# Designing a nanobody against a HicB family antitoxin

The target is a HicB family antitoxin, or possibly one domain of it, from a type II toxin-antitoxin system in Planctomycetota.

Target sequence: MSHYHINIFWSEEDGAFVADAPDLESCSALGSTPEGALRELKRAMRAWMAAAKRAKRPVPPARYRPAIYQAG

Starting nanobody: QVQLQESGGGLVQAGGSLRLSCAASGTFGSSIYMGWYRQAPGKQREWVAGITGRGVIMYADFVKGRFTISRDNAKNTVFLQMNSLKPEDTAVYYCNRRDMLNWGEGGPWGKGTQVTVSS

Modelled complex:
């Protein structure tokens, strides 16, 4: 089971929620709700993993630390 | 430096169809997200549909299967097929390009293409 950090936030410019996995390069999705954005991000993460497998690239570790850990 | 050109808008009766095109001057890389957006008079711009560089397709909830996003990498073009159009779909439609490594910066917006749906 993956332990990747996930950000979900409202993008005023896009008029949508954005979900992002910062440990996975270029792995983001949009949704009309936070739950929808998360659902689409899971699809994007699966596509990311499939592309990495085809390219025989290793999966990056879950290193991202949210600000509450950095400040504390 | 990638330029985007929207086209394909017009006047159509409710229930009709239109196909929008977004021609890009450059190629779509794996980090490049292409999205369709719309803005009705007096309203905020809202997201409609998107496709990632890896081909992940996503839609706003209001689309409800009526619109289909696709792309032609050889022509550097993204399409929005709009079926079962309703008067509430009336808006200027924009495409936009984002580098997912720099999501928060937003790209420049073009002039868009007007879609008008009459009852």
């Amino acid at each position: 089971m993956s332990h990747y950090h996930i950000n979900i936030f409202w993008s005023e410019e896009d008029g949508a929620f954005v979900a992002d996995a910062p440990d996975l390069e270029s792995c983001s999705a949009l949704g009309s709700t936070p739950e929808g954005a998360l659902r689409e991000l899971k699809r994007a993460m699966r596509a990311w993993m499939a592309a990495a497998k085809r390219a025989k690239r290793p999966v990056p570790p879950a290193r991202y630390r949210p600000a509450i850990y950095q400040a504390g | 430096q990638v330029q985007l050109q929207e086209s394909g808008g017009g006047l159509v009766q409710a229930g009709g169809s239109l196909r929008l095109s977004c021609a890009a001057s450059g190629t779509f890389g794996s980090s490049i997200y292409m999205g369709w957006y719309r803005q009705a008079p007096g309203k905020q711009r809202e997201w409609v549909a998107g496709i990632t560089g890896r081909g992940v397709i996503m839609y706003a909830d209001f689309v409800k299967g009526r619109f289909t996003i696709s792309r032609d990498n050889a022509k550097n073009t993204v399409f929005l097929q709009m079926n079962s159009l309703k008067p509430e779909d009336t808006a200027v439609y924009y495409c936009n390009r984002r580098d997912m490594l720099n999501w928060g910066e937003g790209g420049p917006w073009g002039k868009g293409t007007q879609v008008t749906v009459s009852s």

The site on the target spans a sheet (Val18, Ser28, Leu30), a helix (Glu40 to Ala51), an acidic loop (Glu13, Asp14) and a loop carrying Glu25 and Ser26. Numbering is sequential along each chain and follows no antibody scheme. All structures and binding outcomes here are computed, not measured.

## Trial 1: Tyrosine 33 to asparagine

Tyr33 in the binder's CDR1 rests against target Leu30. In the asparagine variant, the predicted interaction is greatly weakened, and no reliable pose emerges. A small polar side chain probably cannot cover the leucine as the ring does.

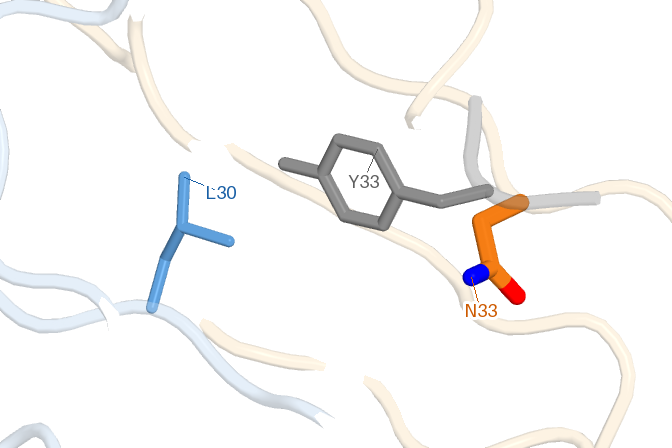
Tyrosine 33 to asparagine is overlaid on the earlier pose near Leu30, with the old side chain gray, the new one orange and target residues blue. The close-ups each come from a single predicted structure, whose polar contacts are dashed; the discussion ignores those that don't recur across predictions.

## Trial 2: Tryptophan 103 to phenylalanine

Trp103 in CDR3 lies across target Val18, Ser28 and Leu30 and hydrogen-bonds to Asp14. The change severely compromises predicted affinity, leaving the binder's placement uncertain. Phenylalanine is smaller and lacks the indole NH, and either loss could matter.

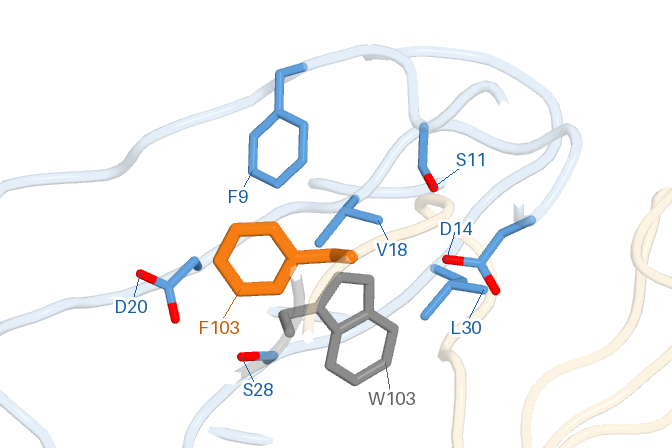
Tryptophan 103 to phenylalanine is overlaid on the earlier pose near target Asp14, Val18, Ser28 and Leu30.

## Trial 3: Arginine 54 to leucine

Arg54 in CDR2 touches target Trp48 and hydrogen-bonds to the Ser26 backbone. With leucine, the modelled complex strengthens greatly, making this the best design so far. Leu54 gives up the hydrogen bond but nestles against target Ala47, Trp48 and Ala51. This nonpolar helix face likely suits a hydrocarbon side chain better than a charged one.

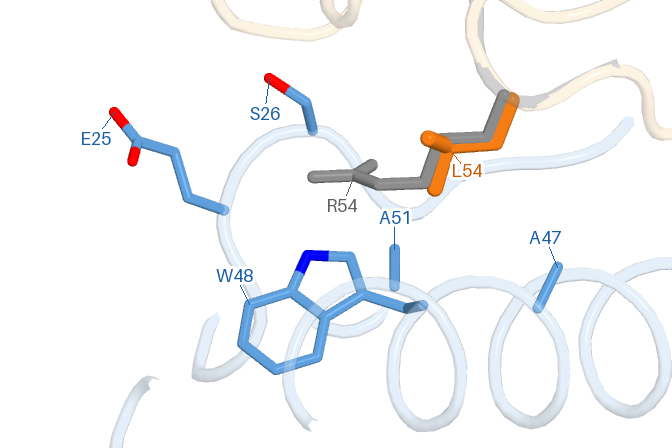
Arginine 54 to leucine is shown with target Ser26, Ala47, Trp48 and Ala51.

## Trial 4: Leucine 54 to glutamate, valine 56 to phenylalanine

In CDR2, Leu54 covers that helix patch and Val56 meets target Arg43 and Ala44. Predicted affinity declines from the best design so far. Phe56 keeps valine's partners, but Glu54 finds no stable contact. A carboxylate probably fits the nonpolar patch poorly, though this pair cannot apportion the loss.

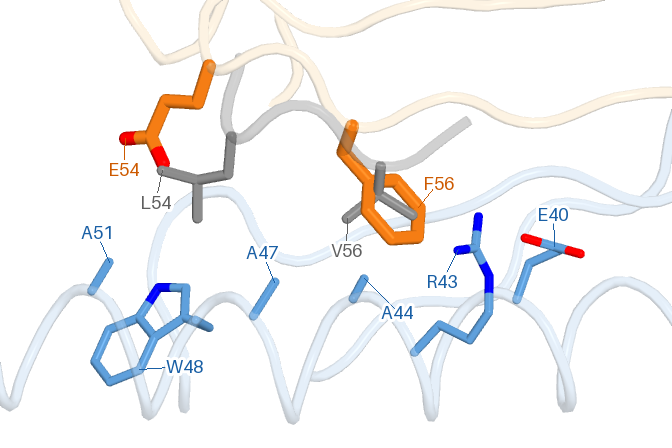
Leucine 54 to glutamate and valine 56 to phenylalanine are shown with target Arg43, Ala44, Ala47, Trp48 and Ala51.

## Trial 5: Valine 56 to phenylalanine

Val56, beside target Arg43 and Ala44, now changes alone. Phenylalanine weakens the predicted interaction. It touches the same residues, but binder Leu54 loses target Trp48 and Ala51, suggesting that the ring pushes its neighbor out of place.

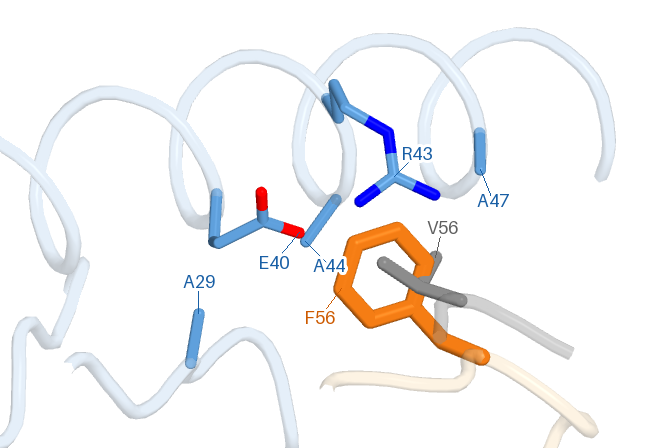
Valine 56 to phenylalanine is shown with target Glu40, Arg43 and Ala44.

## Trial 6: Serine 31 to tyrosine

Ser31 in CDR1 only grazes target Ser26. In the tyrosine variant, the modelled interaction is much weaker. Tyr31 presses on Ser26, while binder Trp103 loses target Val18 and Ser28. The added bulk may shift the binder off the sheet.

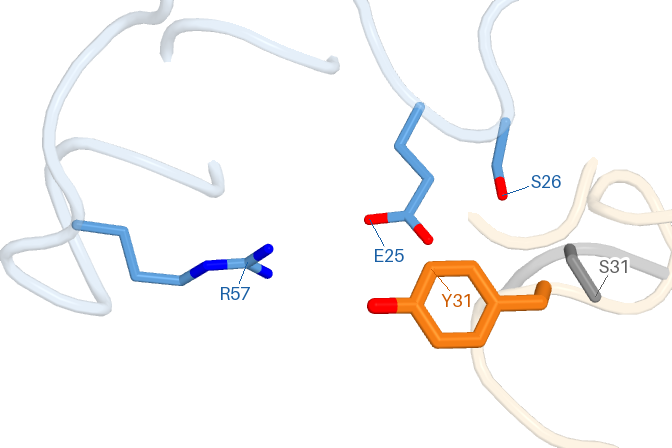
Serine 31 to tyrosine is shown with target Glu25 and Ser26.

## Trial 7: Serine 31 to glycine, leucine 101 to proline

Ser31 skims target Ser26, and Leu101 in CDR3 leans on Glu25 and Ser26. The pair leaves predicted affinity about the same and is not kept. Both new residues merely brush Ser26, and binder Arg98 gains packing against target Glu13. Leucine's contacts seem dispensable here, unless the effects offset each other.

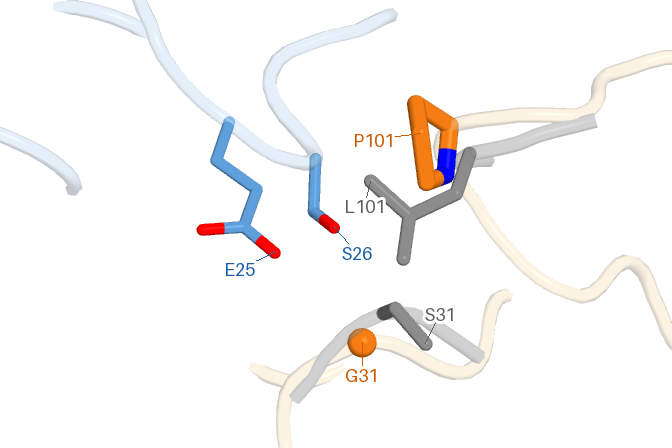
Serine 31 to glycine and leucine 101 to proline are shown with target Glu25 and Ser26.

## Trial 8: Methionine 58 to valine

Met58 in CDR2 touches target Ala29, Leu30 and Glu40. With valine, the modelled complex weakens sharply and has no dependable pose. A short, branched side chain probably cannot bridge sheet and helix.

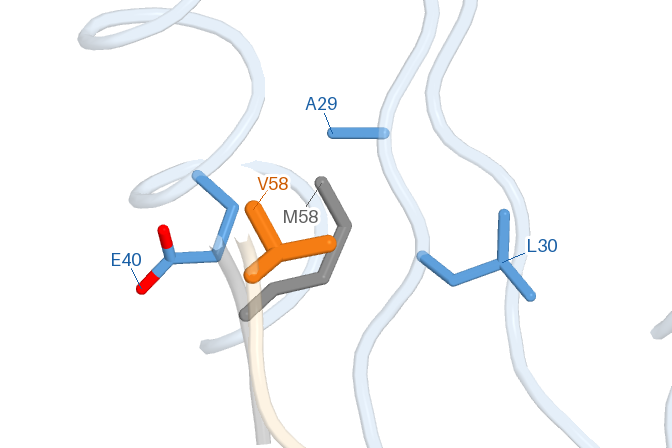
Methionine 58 to valine is shown with target Ala29, Leu30 and Glu40.

## Trial 9: Serine 30 to lysine, isoleucine 57 to glutamine

Ser30 in CDR1 makes slight contact with target Ser26, as does Ile57 in CDR2 with Glu40. Predicted affinity falls far below the best design so far, and the pose is uncertain. Such light contacts do not explain the loss, and neither change can be singled out.

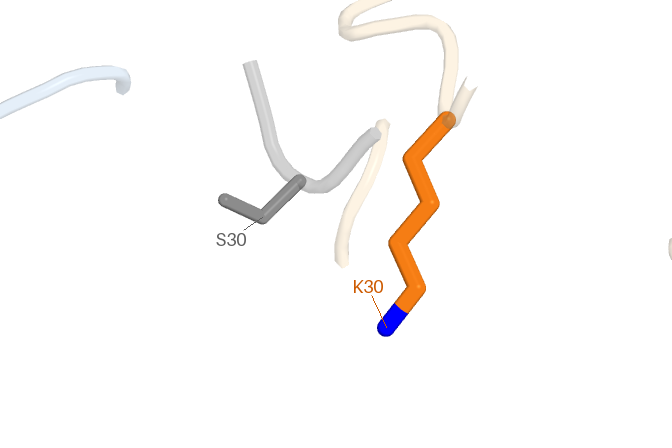
Serine 30 to lysine is overlaid on the earlier pose, with no target residue near enough to draw.

## Trial 10: Serine 31 to asparagine, glycine 107 to arginine

Ser31 lies at the edge of target Ser26, and Gly107 in CDR3 hardly reaches Glu13. Together the changes strengthen the predicted interaction, and this becomes the best design so far.

Arg107 forms salt bridges with target Glu13 and Asp14 and packs against Glu13, which also hydrogen-bonds to the binder backbone at Gly106 and Arg107. Asn31 still only grazes Ser26. Charge pairing with the acidic loop is the likelier cause, although neither change is tested alone.

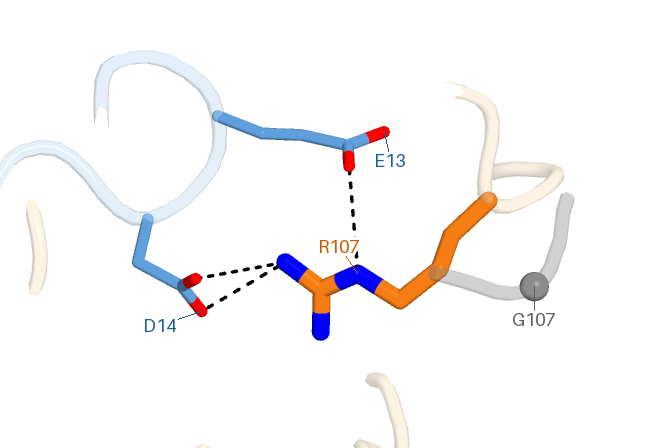
Glycine 107 to arginine is shown with target Glu13 and Asp14.

## Trial 11: Leucine 54 to isoleucine

Leu54 sits against target Ala47, Trp48 and Ala51. In the isoleucine variant, the predicted interaction is greatly weakened. Of those contacts only Ala47 remains. Isoleucine branches nearer the backbone, so shape appears to matter as well as hydrophobicity.

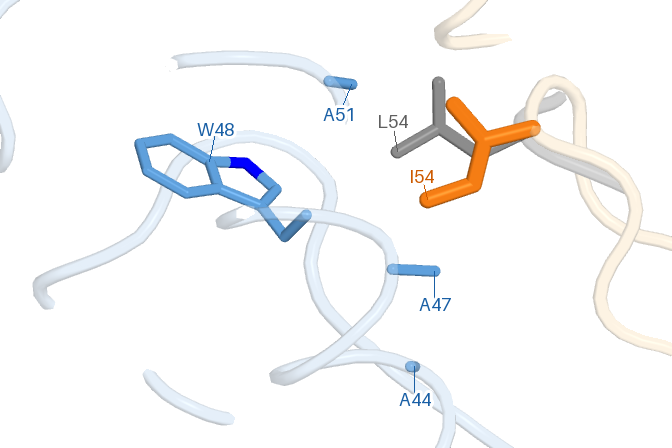
Leucine 54 to isoleucine is shown with target Ala47, Trp48 and Ala51.

## Trial 12: Methionine 58 to valine

Met58 still spans target Ala29, Leu30 and Glu40 in the design carrying Asn31 and Arg107. The change severely compromises predicted affinity here too. Val58 reaches only Glu40, and binder Leu54 and Val56 lose target Ala47 and Arg43, respectively. Methionine's length probably helps seat the whole CDR2 loop.

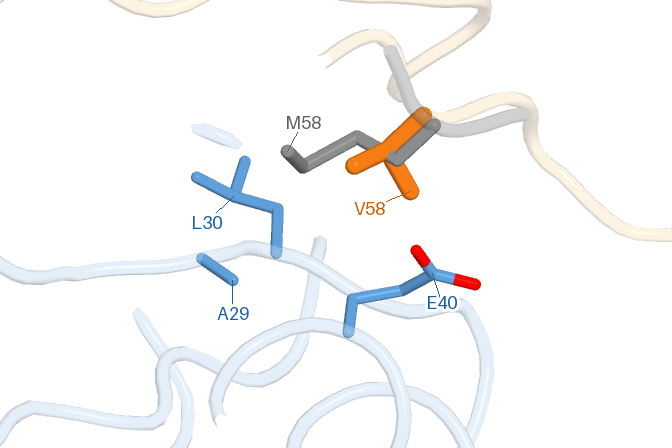
Methionine 58 to valine is shown with target Ala29, Leu30 and Glu40.

## Trial 13: Methionine 100 to leucine, arginine 107 to glycine

In CDR3, Met100 contacts target Ser26 and Ser28, while Arg107 pairs with Glu13 and Asp14. With both changes, the modelled complex weakens greatly. Leu100 keeps only Ser26, Gly107 makes no lasting contact, and binder Gly106 loses its hydrogen bond to Glu13. Losing the salt bridges likely hurts, but leucine may contribute.

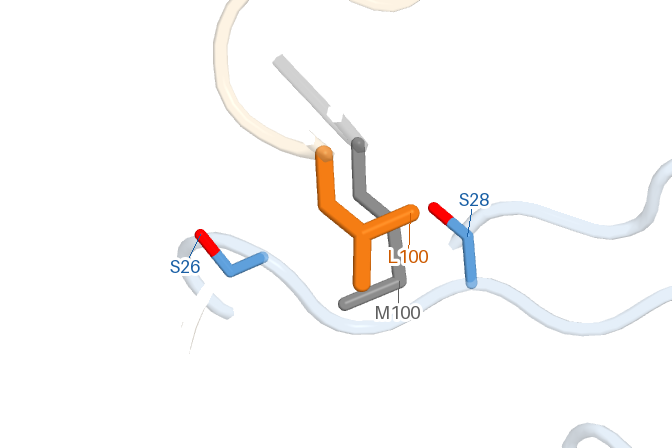
Methionine 100 to leucine is shown with target Ser26 and Ser28.

## Trial 14: Isoleucine 57 to methionine, leucine 101 to isoleucine

In this design, the Ile57 backbone hydrogen-bonds to target Arg43, and Leu101 touches Glu25 and Ser26. Predicted affinity drops far below the best design so far. Met57 loses the hydrogen bond, Ile101 keeps only Glu25, and binder Trp103 loses target Phe9 and its hydrogen bond to Ser28. Since proline at 101 is tolerated in trial 7, position 57 is a suspect, but it is not isolated.

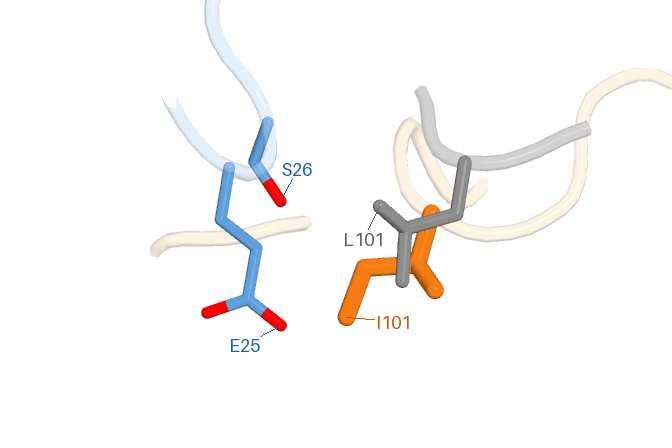
Leucine 101 to isoleucine is shown with target Glu25 and Ser26.

## Trial 15: Arginine 98 to lysine, glutamate 105 to tyrosine

In CDR3, Arg98 forms salt bridges with target Glu13 and Asp14, and Glu105 rests against Glu13. These changes weaken the predicted interaction. Lys98 keeps the salt bridges, but Tyr105 makes no stable contact, and binder Gly106 and Arg107 lose their backbone hydrogen bonds to Glu13. Either change may disturb the loop's shape despite the retained positive charge.

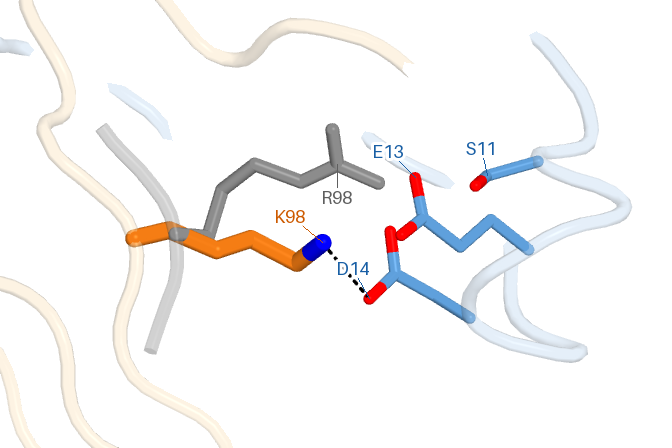
Arginine 98 to lysine is shown with target Ser11, Glu13 and Asp14.

## Trial 16: Glycine 104 to proline, arginine 107 to glycine

Gly104 in CDR3 just brushes target Glu13, and Arg107 engages Glu13 and Asp14. In this variant, the modelled interaction is much weaker. Neither new residue holds a target contact, and binder Trp103 leaves target Phe9 and Ser28 while gaining a hydrogen bond to Asp14. The lost charge and a stiffer backbone could both contribute.

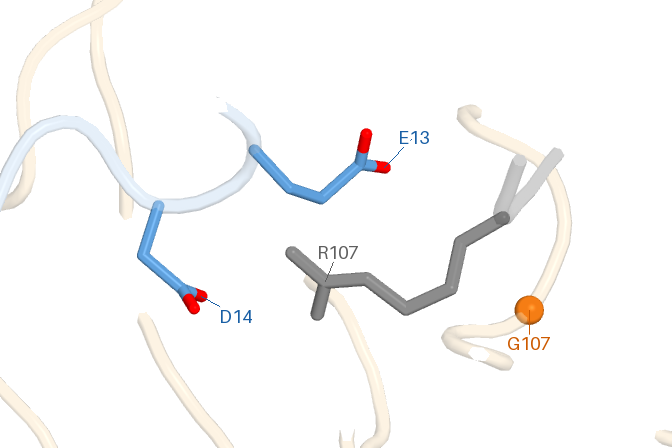
Arginine 107 to glycine is shown with target Glu13 and Asp14.

## The final design

The best design overall comes from trial 10 and carries serine 31 to asparagine, arginine 54 to leucine and glycine 107 to arginine. It is predicted to bind far better than the start, with a confidently modelled interface.

Final sequence: QVQLQESGGGLVQAGGSLRLSCAASGTFGSNIYMGWYRQAPGKQREWVAGITGLGVIMYADFVKGRFTISRDNAKNTVFLQMNSLKPEDTAVYYCNRRDMLNWGEGRPWGKGTQVTVSS

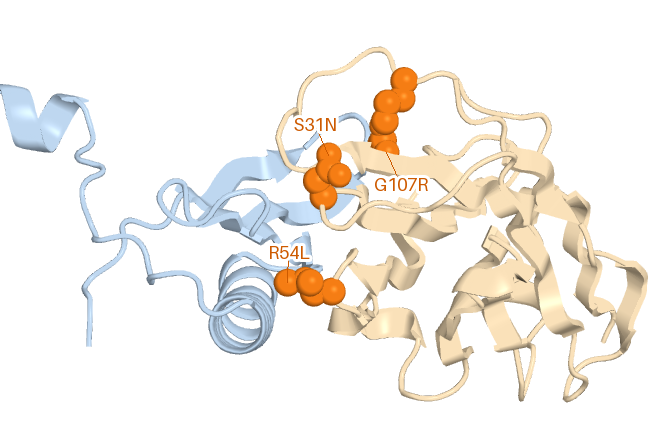
The whole final complex is shown with the target pale blue, the binder pale orange and side chains that differ from the start as orange spheres.

## What this target wants from a binder

On the target's helix, the predictions favor leucine at binder position 54, fitted against Ala47, Trp48 and Ala51, with a compact valine at 56. On its sheet, they favor tyrosine at 33, tryptophan at 103 and a long methionine at 58, all meeting Leu30. At its acidic loop, they favor arginines at 98 and 107 and a CDR3 shape that allows backbone hydrogen bonds to Glu13, though this evidence comes from paired changes.

The predictions disfavor charge or isoleucine at 54, bulky rings at 31 and 56, and smaller side chains at 33, 58 and 103. Ile57 is worth keeping, since both pairs that replace it fare much worse in the models.